User: What chemical problem does this site on the EthD family reductase from Natrarchaeobius pose for a nanobody?

Reply: It mixes hydrophobic side chains, on strands and helices, with polar and charged ones. A binder has to cover the oily parts while finding partners for any polar groups it takes away from water. All structures and binding effects here are computed, not measured, and may be mistaken.

User: The target sequence is: MYKAVFMLSRAADLTQEEFVEYWETKHAPIATEIPNLERYAICPATDPEKSPHDGMAELAFESEDDLYAALDSDEFGRVQRDAGEFSDPDSVEFMIVDERAQTETDD

The starting nanobody, our first baseline, is: EVQLVESGGGLVQAGGSLGLSCSASGLTSGYNTMGWYRQAPGKQREFVARISGRGRTNYADTVKGRFTISRDNAKNTVYLQMNSLKPEDTAVYYCSSDFFGYREYWGQGTLVTVSS

Backbone model:
Amino acid sequence: MYKAVFMLSRAADLTQEEFVEYWETKHAPIATEIPNLERYAICPATDPEKSPHDGMAELAFESEDDLYAALDSDEFGRVQRDAGEFSDPDSVEFMIVDERAQTETDD
Amino acid sequence: EVQLVESGGGLVQAGGSLGLSCSASGLTSGYNTMGWYRQAPGKQREFVARISGRGRTNYADTVKGRFTISRDNAKNTVYLQMNSLKPEDTAVYYCSSDFFGYREYWGQGTLVTVSS
């Protein structure tokens, strides 16, 4: 799978708890509207003081073309706009990865 | 769809001032580094100014002290204030947006003509 990976930090006026609550209850419903999205995961840092960022988001797509189409979508524009409500947009680090699972779970 | 639309170009006398704007649709400027480039007839496109999501600015030496880039994230708009204009500033000015080096978007350009 191809993944868009965001590492992000909370807005200056939020606690980690407030950051995670907004992300899970307000931001995530907006992000799930992104076209072609196969999986969306929010990954809050377990210990922000030890981490370079306060959390990580993963957006998984079946193909690289689907990922780039999603980046161009109006839905992604709404995600970028809402991110300013709970995160510092200037702290964001981003990469596109080709996930190559090294283990499988038997059914 | 991401679209960049420039406006504010026109004819101005040397020593004058002109303000350009660039409206972005389909994205916010929060993640993207926004910028201005220009291309005079028969010349290569050259960098003019850029502004990061944090508001850090960078200018070409040829415009430093005369041009100011700014952004309004609420309006998804980037501005270029051009003062003390010279005939050599005559060019088509292009707005640009860069998403972490993965996607680069360009406007169609707006013509600025500085007469002597």
């Amino acid at each position: 799978m191809y993944k868009a990976v965001f590492m992000l930090s909370r807005a200056a006026d939020l606690t980690q708890e407030e950051f995670v609550e907004y992300w899970e209850t307000k931001h995530a419903p907006i992000a799930t509207e992104i076209p072609n999205l196969e999986r969306y995961a929010i990954c809050p840092a377990t210990d922000p003081e030890k981490s370079p960022h306060d959390g990580m988001a993963e957006l998984a797509f079946e193909s690289e073309d689907d990922l780039y189409a999603a980046l161009d979508s109006d839905e992604f524009g709404r995600v970028q706009r809402d991110a300013g409500e709970f995160s510092d947009p200037d702290s964001v680090e981003f990469m596109i990865v080709d996930e190559r699972a090294q283990t499988e779970t038997d059914d | 769809e991401v679209q960049l639309v420039e406006s504010g170009g026109g004819l101005v006398q040397a020593g004058g001032s002109l303000g350009l704007s660039c409206s972005a649709s389909g994205l916010t400027s929060g993640y993207n580094t926004m910028g201005w480039y220009r291309q005079a007839p028969g010349k290569q496109r050259e960098f003019v100014a850029r502004i990061s999501g944090r508001g850090r600015t960078n200018y070409a030496d040829t415009v430093k002290g005369r041009f100011t880039i700014s952004r309004d994230n609420a309006k998804n708009t980037v501005y270029l204030q051009m003062n003390s204009l010279k005939p050599e500033d005559t060019a088509v000015y292009y707005c640009s947006s860069d998403f972490f080096g993965y996607r680069e978007y360009w406007g169609q350009g707006t013509l600025v003509t500085v007469s002597s």

With each chain numbered sequentially, does the first trial, binder arginine 103 to proline, cost us any binding?

Reply: Yes, a great deal of predicted binding is lost. Arg103, in CDR3, lies against target Tyr68 and forms a salt bridge with Asp72. With proline, no reliable complex emerges. Proline removes the charge and also constrains the backbone, and either could matter.

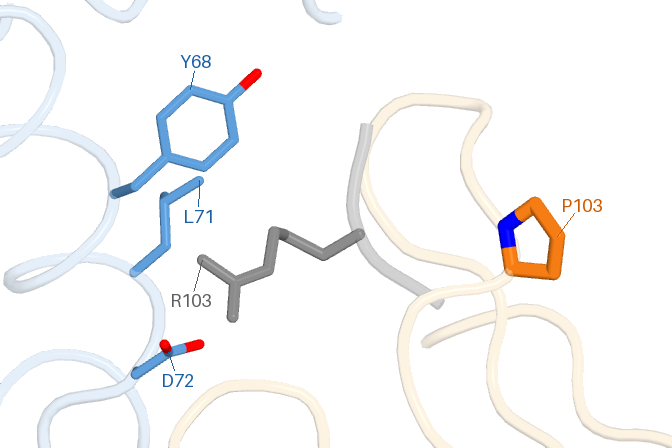
Arginine 103 to proline, overlaid on the baseline pose near Tyr68, Leu71 and Asp72, with the old side chain gray, the new one orange and target residues blue. These views use one predicted model apiece and draw its polar contacts as dashes; the text counts only contacts that most of the models share.

User: Does the binder bind better with phenylalanine 100 to tryptophan?

Reply: No, it is predicted to bind far worse. Phe100, in CDR3, rests on target Val92 and Phe94, a hydrophobic surface suited to its ring. The variant cannot be placed with confidence, perhaps because the larger indole does not fit.

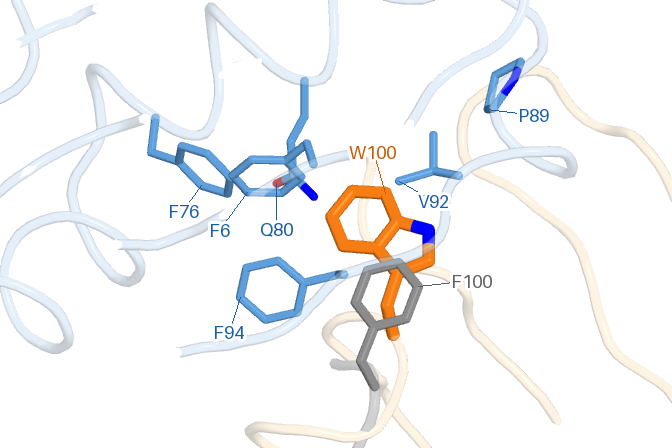
Phenylalanine 100 to tryptophan, with target residues including Val92 and Phe94.

User: Does affinity improve with leucine 27 to alanine, glycine 30 to leucine and tyrosine 31 to phenylalanine together?

Reply: Yes, predicted affinity improves, and this becomes the baseline. In CDR1, Leu27 only grazes target Gly77 and Gln80, whereas Ala27 hydrogen-bonds to Gln80 through its backbone. Leu30 leans on target Pro89, which glycine scarcely reaches. Phe31 keeps tyrosine's contacts with Phe6, Gln80, Pro89 and Val92 and adds Ala83. The backbone of binder Gly53 also gains a hydrogen bond to target Asp90. Better hydrophobic coverage may help, but no single mutation can take the credit.

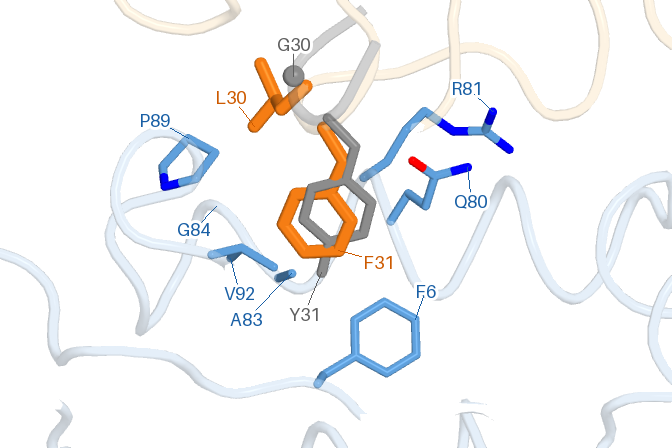
Tyrosine 31 to phenylalanine and glycine 30 to leucine, near target Phe6, Gln80, Ala83, Pro89 and Val92.

User: Does tyrosine 102 to tryptophan cost us anything?

Reply: Yes, predicted binding falls. Tyr102, in CDR3, touches target Tyr68, Phe94, Met95 and Ile96 and hydrogen-bonds to the Ile96 backbone. Tryptophan keeps the strand packing but loses Tyr68 and the hydrogen bond. A new salt bridge from binder Arg54 to target Asp90 apparently does not compensate.

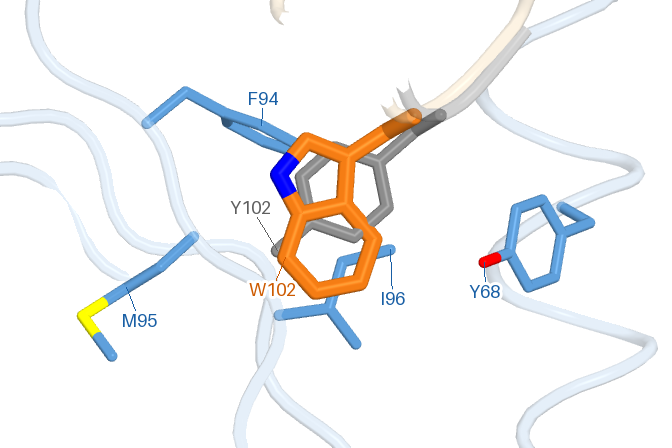
Tyrosine 102 to tryptophan, beside target Tyr68, Phe94, Met95 and Ile96.

User: Is binding better with tyrosine 102 to leucine?

Reply: No, it is predicted to be far worse, with no dependable binding arrangement. Leucine has neither the flat ring that covers the target strand nor the hydroxyl that reaches Ile96, so hydrophobicity alone seems insufficient.

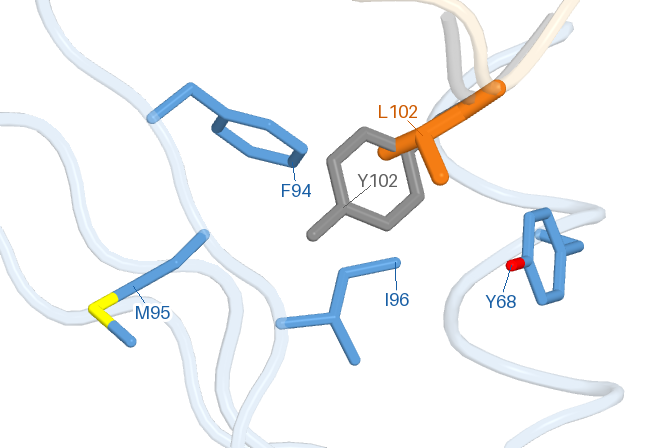
Tyrosine 102 to leucine, beside target Tyr68, Phe94, Met95 and Ile96.

User: Does phenylalanine 99 to tryptophan improve affinity?

Reply: No, predicted affinity drops. Phe99, in CDR3, sits among target Phe6, Leu71, Phe76 and Phe94. Tryptophan keeps these and adds packing and a hydrogen bond with Gln80. However, binder Phe31 loses target Phe6, and binder Arg54 stops lying against Asp88. The extra bulk may unsettle the other loops.

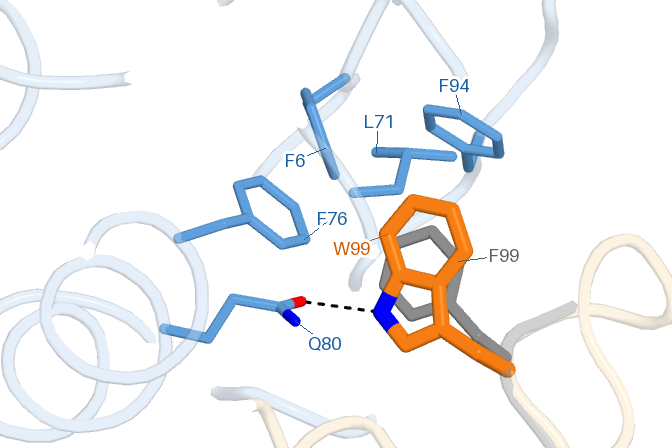
Phenylalanine 99 to tryptophan, among target Phe6, Leu71, Phe76, Gln80 and Phe94.

User: Do we lose binding by combining arginine 56 to threonine, tyrosine 102 to phenylalanine and arginine 103 to lysine?

Reply: Yes, the predicted loss is large, and the binder's placement becomes uncertain. Threonine cannot form the salt bridge that Arg56, in CDR2, makes with target Asp90. Phenylalanine lacks the hydroxyl that bonds to Ile96, and lysine keeps the charge facing Asp72 but changes its shape. This trial cannot separate their effects.

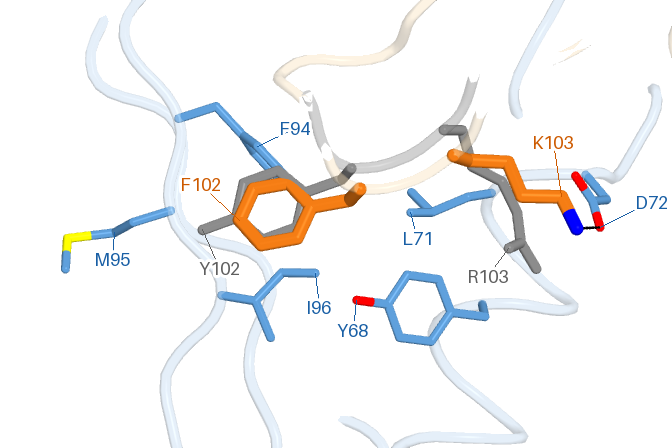
Tyrosine 102 to phenylalanine and arginine 103 to lysine, near target Tyr68, Asp72, Phe94 and Ile96.

User: Does the binder do better with arginine 54 to lysine?

Reply: No, predicted binding is about the same, so the baseline stays. Arg54, in CDR2, touches target Asp88 and Asp90, with a salt bridge to the former and a backbone hydrogen bond to the latter. Lysine keeps only the packing against Asp90, and binder Gly53 loses its hydrogen bond too. These polar contacts seem worth little, possibly because water competes for them.

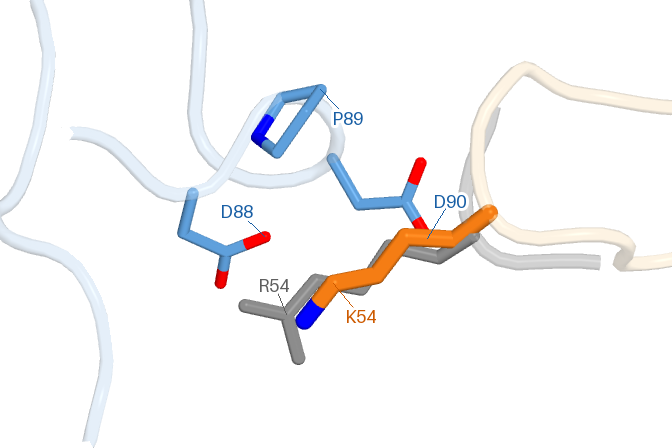
Arginine 54 to lysine, near target Asp88, Pro89 and Asp90.

User: Does affinity rise with alanine 27 to valine, leucine 30 to methionine and tyrosine 102 to glutamate?

Reply: No, predicted affinity drops sharply, and no convincing complex forms. In the baseline, Ala27 bonds to target Gln80, Leu30 covers Pro89 and Tyr102 lies along the strand. A charged glutamate seems a poor match for that hydrophobic strand surface, but the CDR1 mutations could also contribute.

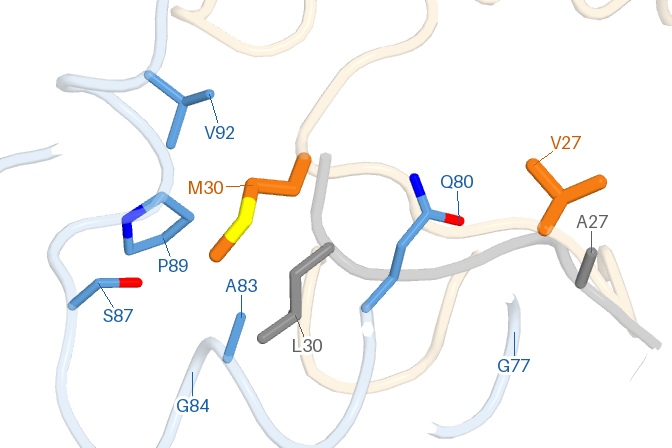
Leucine 30 to methionine and alanine 27 to valine, near target Gly77, Gln80, Ala83 and Pro89.

User: Is there a cost to tyrosine 102 to histidine?

Reply: Yes, a large predicted one, leaving no trustworthy pose. Histidine is aromatic and can hydrogen-bond, but it is shorter and more polar. It probably cannot both cover target Phe94 and reach the Ile96 backbone.

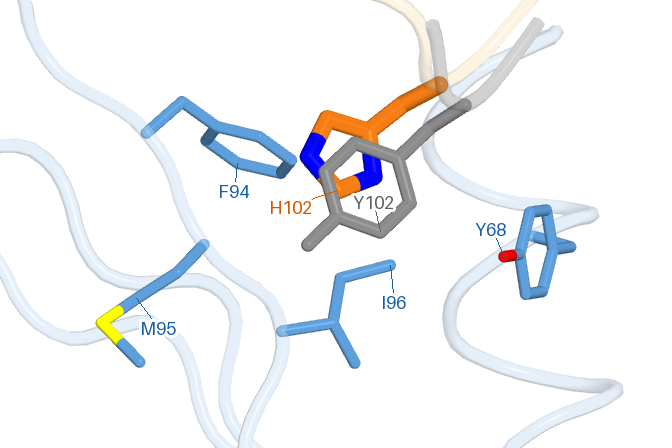
Tyrosine 102 to histidine, overlaid on the baseline pose beside target Tyr68, Phe94, Met95 and Ile96.

User: Is binding better with leucine 30 to isoleucine, arginine 54 to proline and arginine 103 to glycine?

Reply: No, it is predicted to be worse. Ile30 still meets target Pro89. Pro54 touches Pro89 and Asp90 but gives up arginine's salt bridge and backbone hydrogen bond, while Gly103 retains no stable contact with Tyr68 or Asp72. Elsewhere, binder Thr28 gains a hydrogen bond to target Arg81 and binder Tyr105 settles against Asp72, but Phe31 loses target Phe6 and Gly53 its bond to Asp90.

The blame cannot be divided. Still, the complex survives without Arg103, which suggests that proline's earlier damage there goes beyond removing a charge.

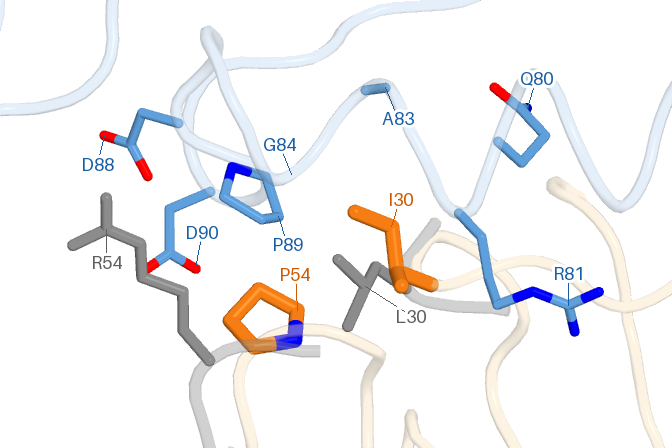
Arginine 54 to proline and leucine 30 to isoleucine, near target Gln80, Asp88, Pro89 and Asp90.

User: Does arginine 54 to glycine improve affinity?

Reply: Yes, predicted affinity improves, and this is the new baseline. Gly54 keeps the backbone hydrogen bond to target Asp90 while shedding arginine's packing and its salt bridge to Asp88. Binder Gly53 loses its bond to Asp90, and binder Arg103 gains contact with target Leu71. The contacts do not clearly explain the gain; glycine may let the loop turn more comfortably.

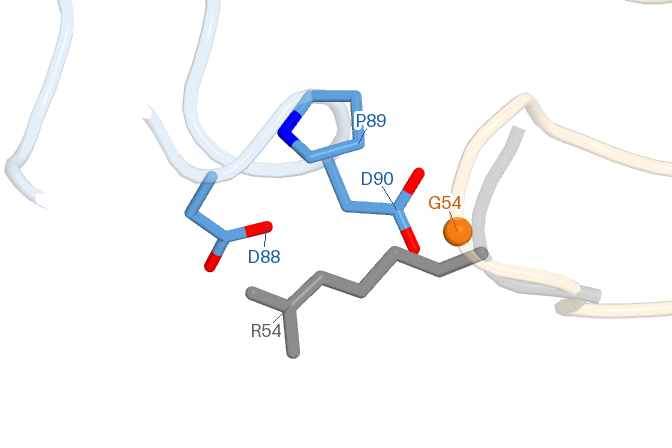
Arginine 54 to glycine, near target Asp88, Pro89 and Asp90.

User: Does phenylalanine 99 to methionine cost any binding?

Reply: Yes, predicted binding weakens. Methionine reaches the same target residues, Phe6, Leu71, Phe76 and Phe94, though binder Phe31 loses its backbone hydrogen bond to Gln80. A flexible chain may fill this aromatic pocket less snugly than a rigid ring.

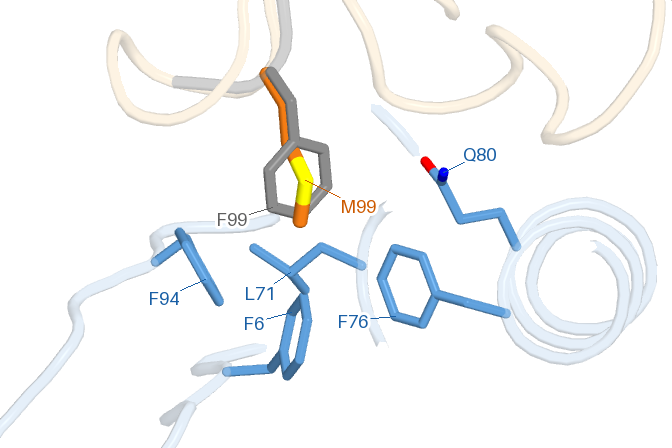
Phenylalanine 99 to methionine, among target Phe6, Leu71, Phe76, Gln80 and Phe94.

User: Does the binder bind better with tyrosine 102 to arginine?

Reply: No, far worse in the prediction, which finds no credible placement. Arginine is long enough to offer Ile96 a hydrogen bond, but it would put a flexible, charged group where tyrosine's ring covers target Phe94 and Met95. That is probably unfavorable.

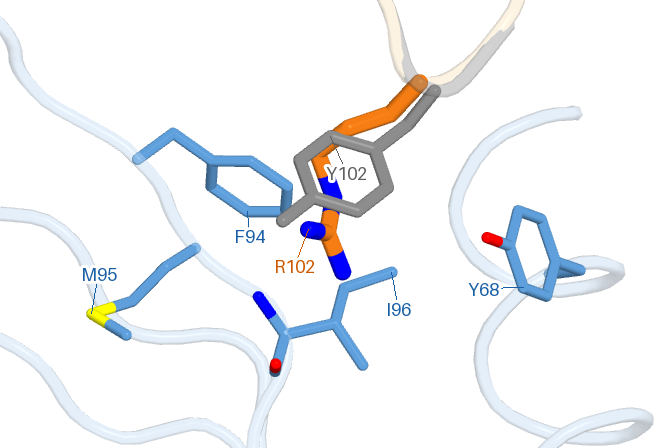
Tyrosine 102 to arginine, overlaid on the baseline pose beside target Tyr68, Phe94, Met95 and Ile96.

User: Is affinity higher with tyrosine 102 to serine?

Reply: No, predicted affinity falls steeply, and the pose is again unresolved. Serine keeps a hydroxyl, but without the ring it presumably neither reaches target Ile96 nor covers the strand.

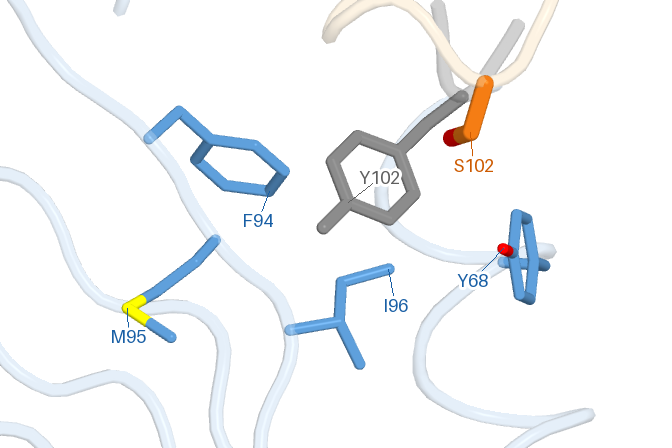
Tyrosine 102 to serine, overlaid on the baseline pose beside target Tyr68, Phe94, Met95 and Ile96.

User: Does serine 29 to arginine cost us anything?

Reply: No, it gains a great deal of predicted binding and becomes the baseline. Ser29, in CDR1, only brushes target Gln80. Arginine lies along Gly77 and Gln80 and hydrogen-bonds to the backbone of Leu71, Asp72 and Ser73. These sit at a helix end, where free carbonyls welcome a positively charged donor, which plausibly explains the gain. Binder Ala27 also gains contact with target Arg78, Thr28 a backbone-to-backbone hydrogen bond with Arg81, and Phe99 contact with Gln80.

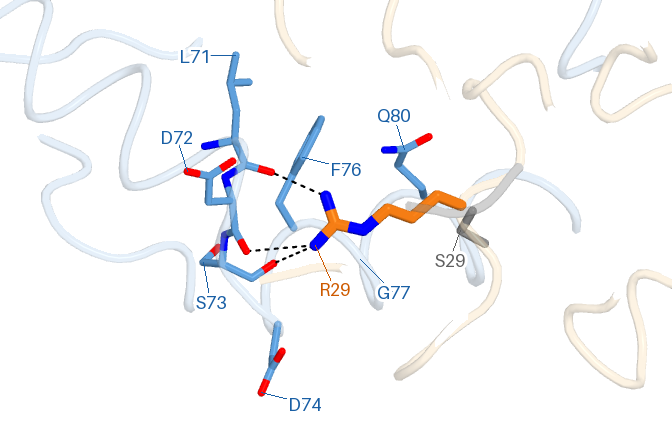
Serine 29 to arginine, near target Leu71, Asp72, Ser73, Gly77 and Gln80.

User: Is binding better with phenylalanine 99 to serine?

Reply: No, it is predicted to be far worse, with no well-defined complex. Phe99 now contacts target Phe6, Leu71, Phe76, Gln80 and Phe94. A small polar serine would probably leave that largely hydrophobic pocket unfilled.

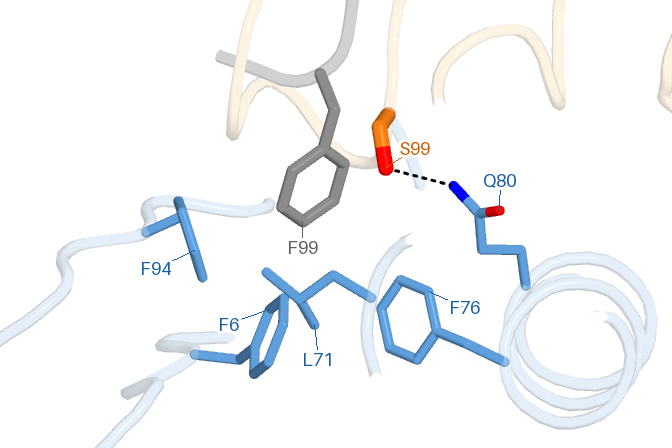
Phenylalanine 99 to serine, among target Phe6, Leu71, Phe76, Gln80 and Phe94.

User: Which design is best overall?

Reply: It is the baseline carrying leucine 27 to alanine, serine 29 to arginine, glycine 30 to leucine, tyrosine 31 to phenylalanine and arginine 54 to glycine. It is predicted to bind far better than the start, with a confidently modelled interface.

Its sequence is: EVQLVESGGGLVQAGGSLGLSCSASGATRLFNTMGWYRQAPGKQREFVARISGGGRTNYADTVKGRFTISRDNAKNTVYLQMNSLKPEDTAVYYCSSDFFGYREYWGQGTLVTVSS

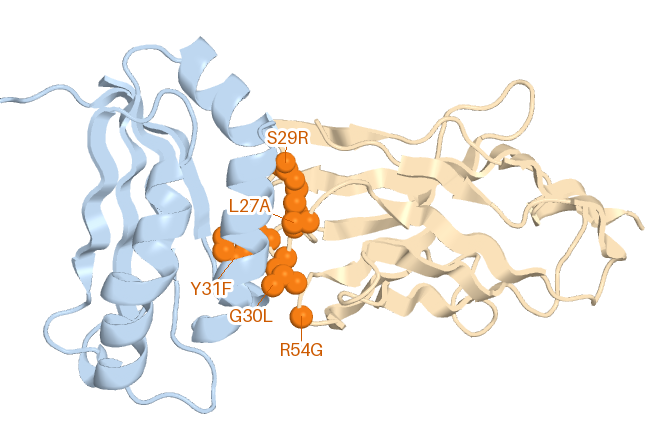
The final complex, with the target pale blue, the binder pale orange and side chains that differ from the start as orange spheres.

User: So what does this target want from a binder?

Reply: The predictions favor closely fitting aromatic rings in CDR3. That means phenylalanine at 99 among target Phe6, Leu71, Phe76 and Phe94, phenylalanine at 100 over Val92 and Phe94, and tyrosine at 102, whose ring covers the strand while its hydroxyl bonds to the Ile96 backbone.

Around that core, they favor arginine at 29 to engage the target backbone from Leu71 to Ser73, and glycine at 54, whose own backbone meets Asp90. Ala27, Leu30 and Phe31 are favored as a group. Binder Arg56 and Arg103 pair with target Asp90 and Asp72, though the worth of each salt bridge is not isolated.

The predictions argue against tryptophan at any of the CDR3 aromatic positions, methionine or serine at 99, every tested replacement for Tyr102, and proline at 103. They also caution against adding bulk just to gain a contact, since tryptophan at 99 does that and still lowers predicted binding.